The target is a UbiC transcription regulator-associated domain-containing protein from Pigmentiphaga sp. NML080357.

Target sequence: MMRRLHSRDGHPYLAARFVLDRELFKQGPPKRFRHEATLPILHELAGKRIAQANQVMTIGSADREMAALLELPLNAPVAHVVRRAIDTSGKLIYVGEGIYRGDSVRLEIALI

Starting nanobody, numbered sequentially along the chain: EVQLVESGGGLVQAGGSLRLSCVASGITSSLRVMAWYRQPPGNERDWVATIVQDEPYYADSVKGRFTVSRDNAKNTLYLQMNSLEPEDTATYYCWDILKDIWGQGTLVTVSS

Folding the sequences together gives this model.
């Protein structure tokens, strides 16, 4: 289990936590998880065993704890992001949840 | 401050059912990634089930017998345990993955 706080220009914008498959990561999470994107590292370690990986984002309001961690006013907009990965046998091998400042989220989706 | 309190444990005969509850206090927004673990007497804590948003995942040993669910209006996570076996005897814990908070546990004893 790993917790991470990401900052930009001295301002925190993401608080995240991860749970990893114990068997796949017997030596604990690699140092790379502190500094690198999680999904490419999972693909490197798990390879073709990953059958599905999904992300869900929900917009919410910062509670007292989130406001303090992310240096936001109470009830400021935040994005709740949940990501998970399943292997080919249906086993959950990764789950992560992150809270982003609302002003730090930009979604870009190509419609064609 | 967030606290998790499990309840619903007790003594039950093999083949019986119990429903465990995990009530969260101080949480205003997130029971989105929650887990149940159990610790059999004299053993390590084992994963039982995880709920990611509305999608449940189960350990092989409990699939088809246990169901995890969530009632957001009551800030409560449930574990419905059916067809209980003596091997299910353990202290059951709920875990809020994002906040890294564990409940204090509820004892389930399944007699033969």

Every structure and binding effect described here is a computed prediction, and none has been measured.

## Round 1: V52I

The binder's V52, in CDR2, rests against the target's R84 and V95. What does V52I do to binding?

It enhances predicted binding and becomes the running best. I52 keeps both partners and also reaches the target's L92, although the binder's V33 and Q53 lose contacts nearby. The extra methyl group probably fills out this largely nonpolar patch.

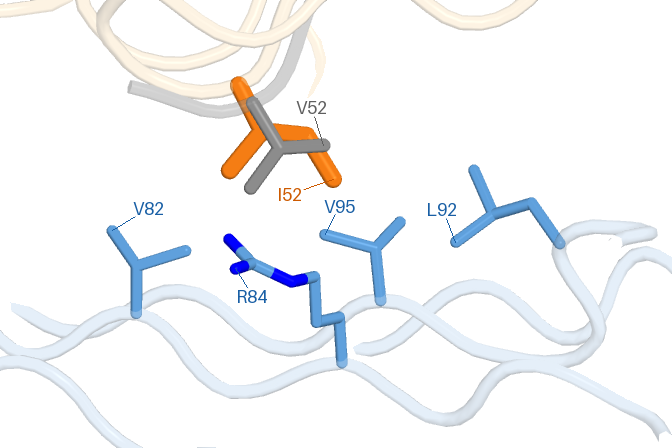
V52I, with the old side chain in gray, the new one in orange, and target residues V82, R84, L92 and V95 in blue. The close-ups each come from a single predicted structure, whose polar contacts are dashed; the text counts only contacts that most of the models share.

## Round 2: I97F

In CDR3, I97 only grazes the target's M1 and V95. How would I97F change the interaction?

It would strengthen it, according to the prediction, and joins V52I in the running best. F97 lies against the target's R17, F18, V19, V95 and E97, with a backbone hydrogen bond to R17. A longer side chain seems better able to reach across these strands.

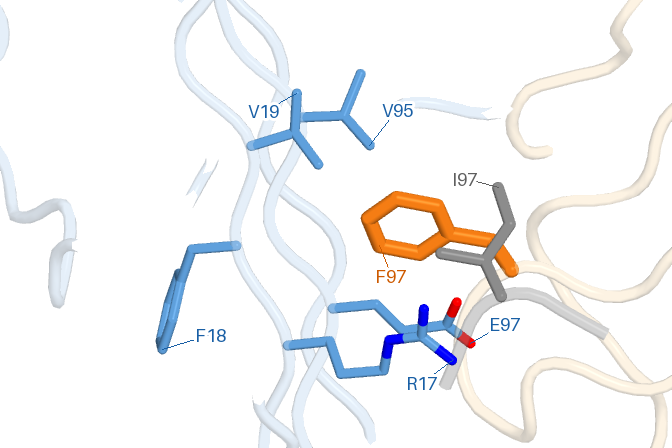
I97F with target residues R17, F18, V19, V95 and E97.

## Round 3: W95V

The binder's W95, in CDR3, leans on P30 in a target loop. What verdict would you give W95V?

Neutral: predicted binding is flat, so W95 stays. Valine makes no lasting contact with the target, while the binder's Y57, L98 and K99 pick up contacts. Either the ring contributes little or those gains offset its loss.

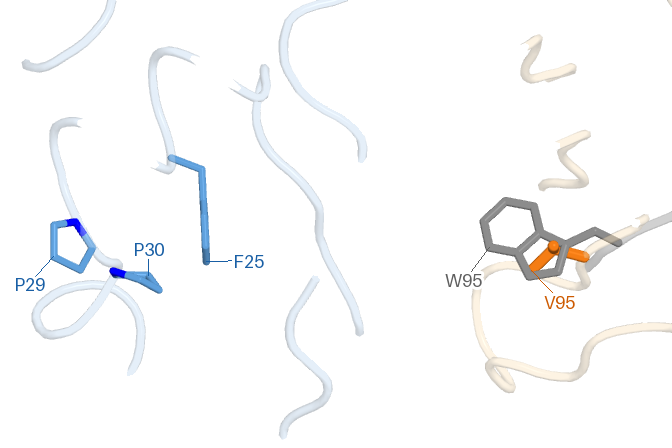
W95V with target residues F25, P29 and P30.

## Round 4: S30N

S30, in CDR1, just brushes the target's H80. What effect does S30N have on binding?

It leaves predicted binding about unchanged and is not kept. Asparagine can both donate and accept hydrogen bonds, but here it finds no steady partner on the target. The position probably lies at the margin of the interface.

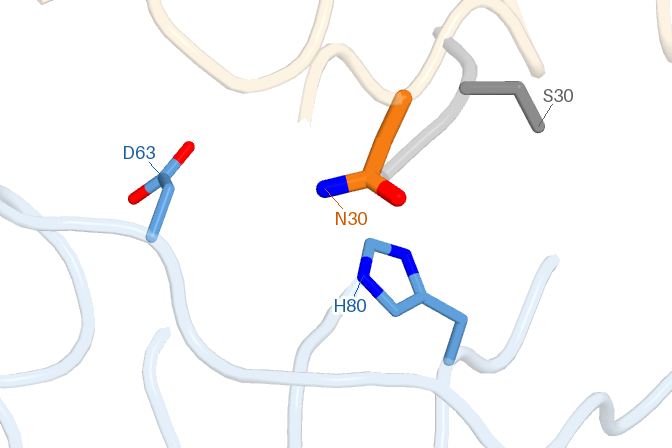
S30N with target residues D63 and H80.

## Round 5: S30R

The same serine, with its faint contact to the target's H80, now gives way to a long, positive side chain. How would S30R alter the interaction?

It likely wouldn't, by the prediction, and S30 remains. R30 does not settle on the target, and the binder's R32 loses its contact with H80. A charge with no partner presumably has little to offer.

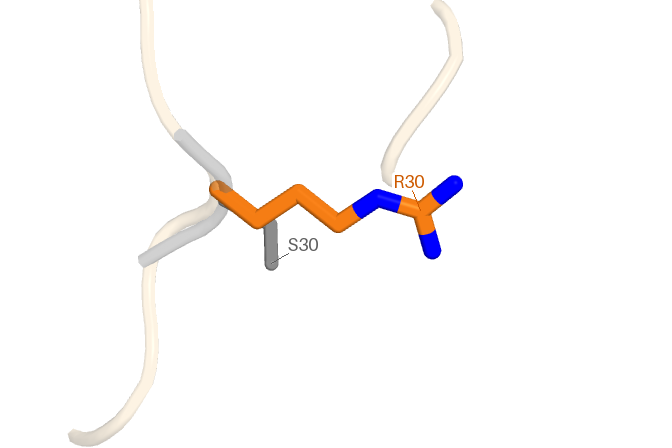
S30R, with no target residue near enough to be drawn.

## Round 6: S30Q

Glutamine is uncharged and longer than S30, which only skims the target's H80. What is your verdict on S30Q?

Neutral, with computed binding level and the running best unchanged. Q30 skims H80 much as serine does. The similar results for asparagine, arginine and glutamine suggest that the target hardly senses this side chain.

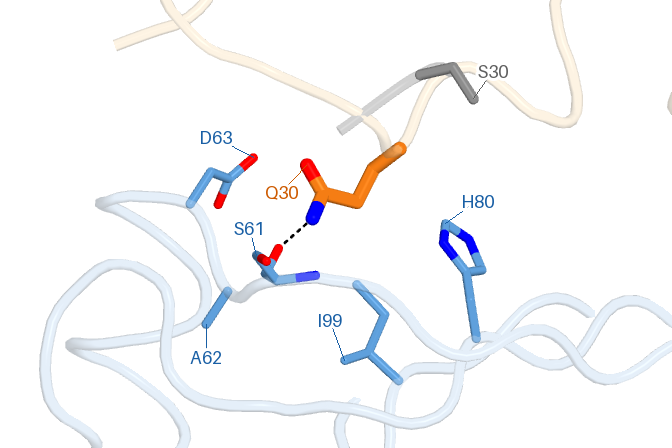
S30Q with target residues S61, A62, D63, H80 and I99.

## Round 7: L98F

L98, in CDR3, sits against the target's A16, E97 and I99. What does L98F do to binding?

Predicted binding stays about the same, so leucine is retained. F98 keeps those partners and adds the target's R3, A15 and M66, while the binder's V33 loses touch with E97. The site appears to have room for a larger hydrophobic group, but the extra contacts bring no clear gain.

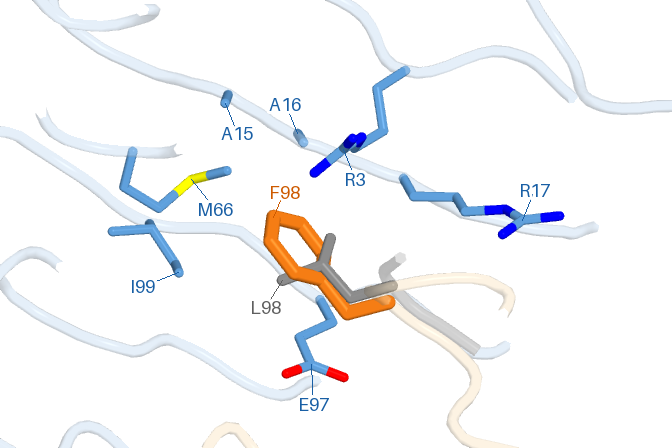
L98F with target residues R3, A15, A16, R17, M66, E97 and I99.

## Round 8: S29N

S29, in CDR1, makes only glancing contact with the target's S61. How would S29N change the interaction?

It is expected to make little difference and is not carried forward. N29 rests against the target's H80 and hydrogen-bonds to it, while the binder's L98 loses A16. A hydrogen bond at the rim may gain little because it replaces bonds to water.

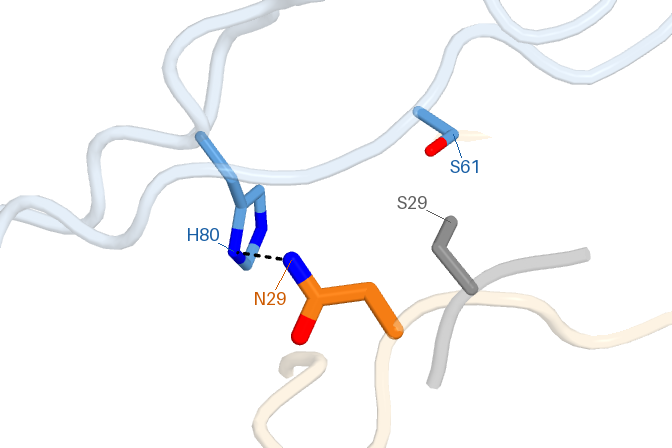
S29N with target residues S61 and H80.

## Round 9: Y57V

The ring of Y57, in CDR2, lies on the target's L92. How would you judge Y57V?

Neutral: predicted binding holds steady, and tyrosine stays. V57 scarcely reaches L92, but the binder's Q53 gains a hydrogen bond to the backbone of target V82, and its F97 meets target F25. These adjustments may make up for the missing ring.

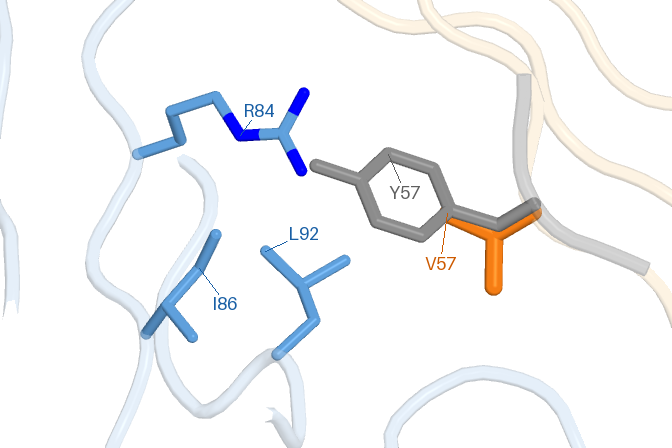
Y57V with target residues R84, I86 and L92.

## Round 10: F97Q

The binder's F97 covers the target's R17, F18, V19, V95 and E97, and its backbone hydrogen-bonds to R17. What does F97Q do to binding?

It leaves modelled binding about unchanged, and F97 is kept. Q97 holds on to V19 and hydrogen-bonds to the backbone of target V95, with several contacts shifting elsewhere. A polar bond can apparently stand in for some of the ring's packing. Phenylalanine and glutamine both reach further than isoleucine and lack its branch next to the backbone, so shape may matter more than aromatic character.

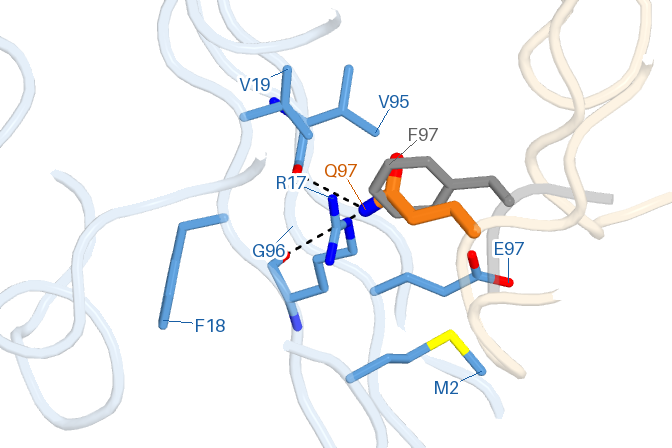
F97Q with target residues M2, R17, F18, V19, V95, G96 and E97.

## Round 11: D100G

D100, in CDR3, lies against the target's R17 and forms a salt bridge with it. How would D100G affect the interaction?

The prediction is that it would hardly change, and D100 remains. Glycine has no side chain, so the salt bridge disappears and only a faint contact with R17 is left. The charge pair probably gains about as much as it costs to pull its partners away from water.

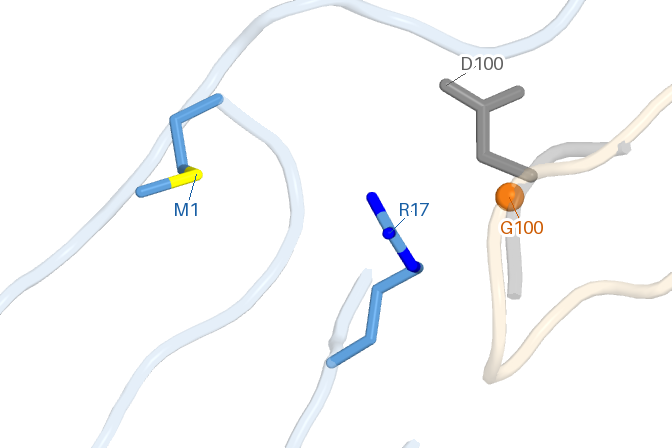
D100G with target residues M1 and R17.

## Round 12: Q53D

Q53, in CDR2, touches the target's V56 and V82. What verdict would you give Q53D?

Favourable: predicted binding goes up, and Q53D joins V52I/I97F in the running best. D53 itself only grazes V56. The gains come at the binder's R32, which now lies against target V56 and hydrogen-bonds to its backbone and to T58. The benefit therefore looks indirect, with the shorter, negative side chain perhaps making room for the arginine or holding it in place.

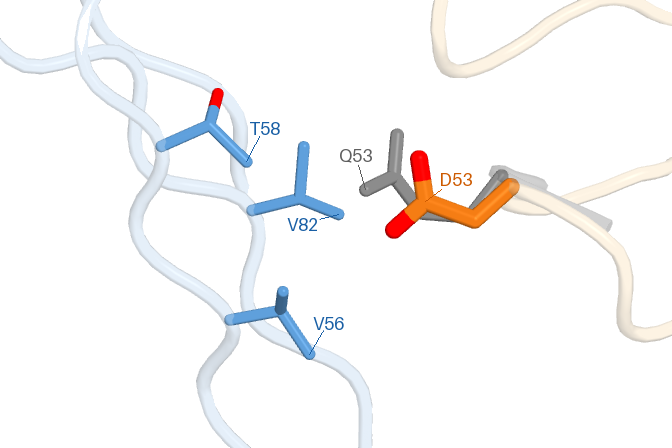
Q53D with target residues V56, T58 and V82.

## Round 13: E55D

E55, in CDR2, forms a salt bridge with the target's R84. What does E55D do to binding?

It leaves predicted binding much as it is, so glutamate stays. D55 keeps the salt bridge despite being one carbon shorter, probably because the flexible arginine can meet either acid. The binder's framework residues Y37 and W102 lose their contacts with the target's G28–P29 loop segment, at no evident cost.

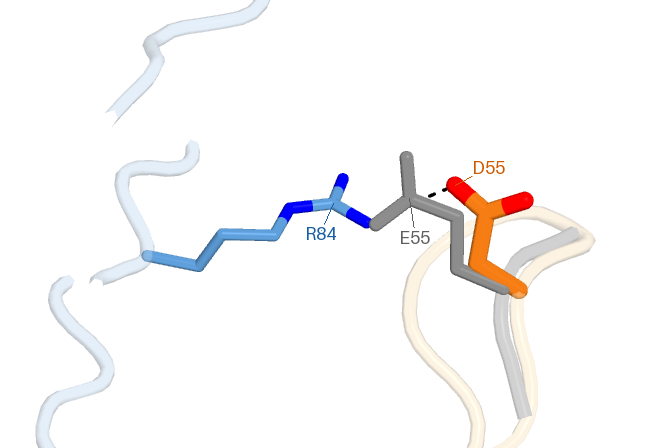
E55D with target residue R84.

## Round 14: R32Y

R32, in CDR1, lies along the target's V56, H80 and V82, and hydrogen-bonds to T58 and to the backbones of V56 and H80. How would R32Y change the interaction?

It is predicted to weaken it, and R32 is retained. Y32 still touches H80 and V82 but makes none of the hydrogen bonds. A rigid ring with a hydroxyl probably cannot replace arginine's spread of donors. The framework contacts with target G28 and P29 also go, though the same loss was tolerated with E55D.

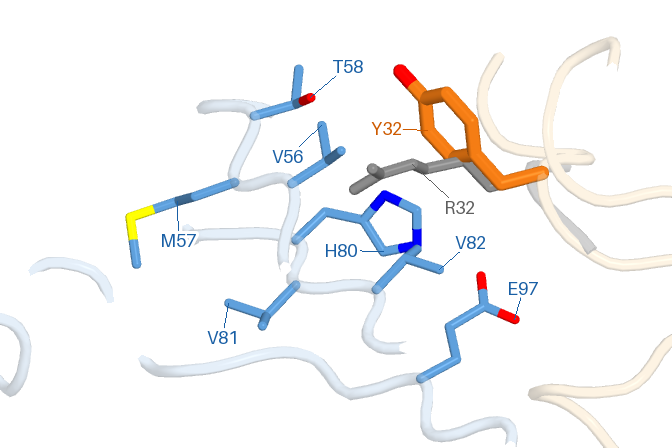
R32Y with target residues V56, M57, T58, H80, V81, V82 and E97.

## Round 15: L98T

In the running best, L98 nestles against the target's E97 and I99, and its backbone hydrogen-bonds to R17. What is your verdict on L98T?

Strongly unfavourable: predicted binding falls sharply, and leucine stays. T98 keeps the backbone bond and adds a hydrogen bond to target E97, but it loses I99, and the binder shifts on the target. Since phenylalanine is tolerated here, the likely requirement is hydrophobic bulk, for which the new polar bond is a poor substitute.

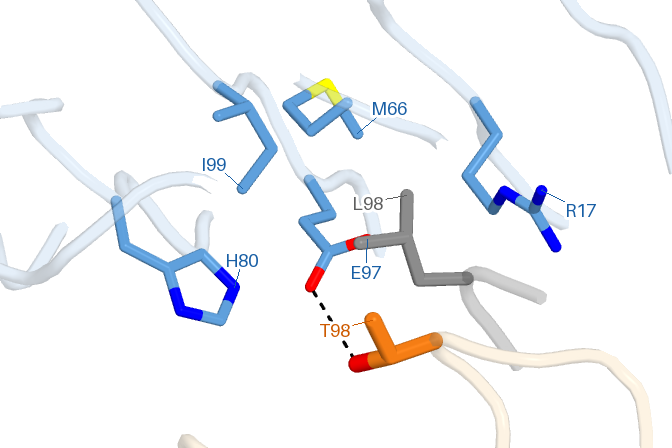
L98T with target residues R17, M66, H80, E97 and I99.

## Round 16: L98D

The same leucine, against the target's E97 and I99 and bonded through its backbone to R17, is now exchanged for an acid. What does L98D do to binding?

It severely impairs predicted binding and is discarded. The binder can no longer be placed reliably on the target, so there are no new contacts to read. Aspartate would remove the hydrophobic bulk and put a negative charge near target E97, and both changes plausibly contribute.

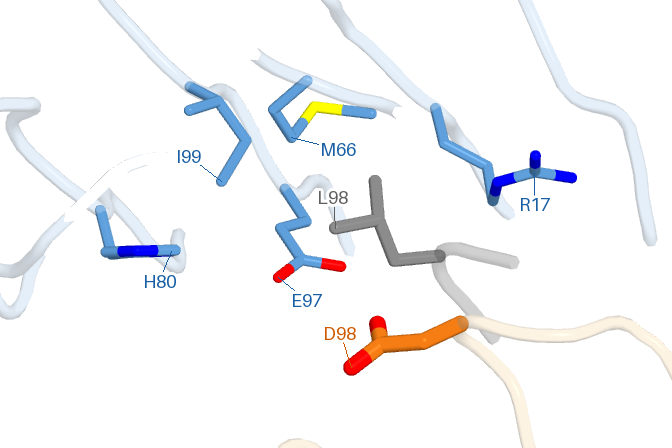
L98D with target residues R17, M66, H80, E97 and I99.

## Round 17: R32S

The binder's R32 spans the target's V56, H80 and V82, with hydrogen bonds to T58 and the nearby backbone. How would R32S change the interaction?

It would weaken it in the prediction, so arginine stays. S32 makes only faint contact with target H80, V82 and E97. The binder also shifts, and its framework residues Y37 and W47 lose their contacts. Serine is presumably too short to bridge these strands, and like tyrosine it leaves arginine's hydrogen bonds unreplaced.

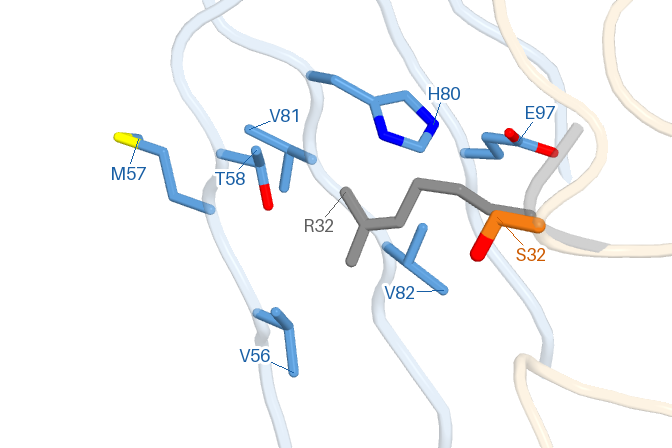
R32S with target residues V56, M57, T58, H80, V81, V82 and E97.

## Round 18: V33P

V33, in CDR1, fits against the target's V82, V95 and E97. What verdict would you give V33P?

Strongly unfavourable: predicted binding drops steeply, and the mutation is dropped. No dependable bound arrangement emerges, so contacts cannot explain the result. Proline restricts the backbone and removes its NH donor, which may distort this position and the neighbouring R32.

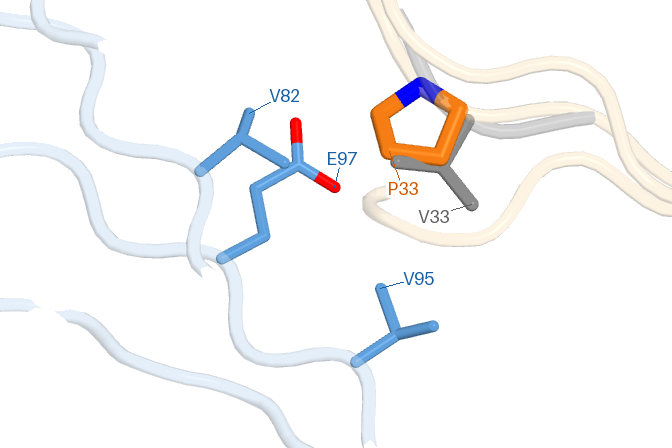
V33P with target residues V82, V95 and E97.

## What the target wants from a binder

The best design overall carries V52I/Q53D/I97F. Its predicted binding is far better than that of the starting nanobody, though the modelled interface is only moderately confident.

Final sequence: EVQLVESGGGLVQAGGSLRLSCVASGITSSLRVMAWYRQPPGNERDWVATIIDDEPYYADSVKGRFTVSRDNAKNTLYLQMNSLEPEDTATYYCWDFLKDIWGQGTLVTVSS

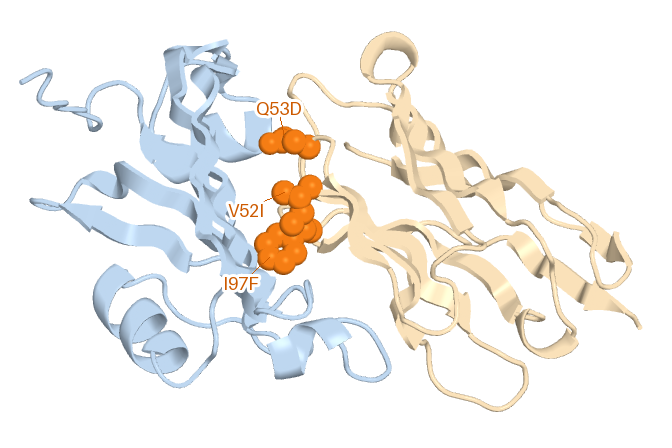
The final complex, with the target in pale blue, the binder in pale orange and the side chains that differ from the start as orange spheres.

The predictions favour a binder that covers the target's strands with nonpolar side chains. Binder position 98 needs a sizeable hydrophobic residue, leucine or phenylalanine, against target E97 and I99. Isoleucine is preferred to valine at 52, where it reaches target R84, L92 and V95. Position 97 suits phenylalanine across target R17–V19 and V95, with glutamine doing about as well, and valine at 33 sits on target V82, V95 and E97.

The clearest polar preference is for arginine at binder position 32, hydrogen-bonding to target T58 and the backbones of V56 and H80, with aspartate at 53 apparently supporting it. Either acid serves at 55 opposite target R84. Binder positions 29, 30, 57, 95 and 100 tolerate the single mutations tried, without predicted gain.

The predictions argue against tyrosine or serine at 32, and most strongly against threonine or aspartate at 98 and proline at 33.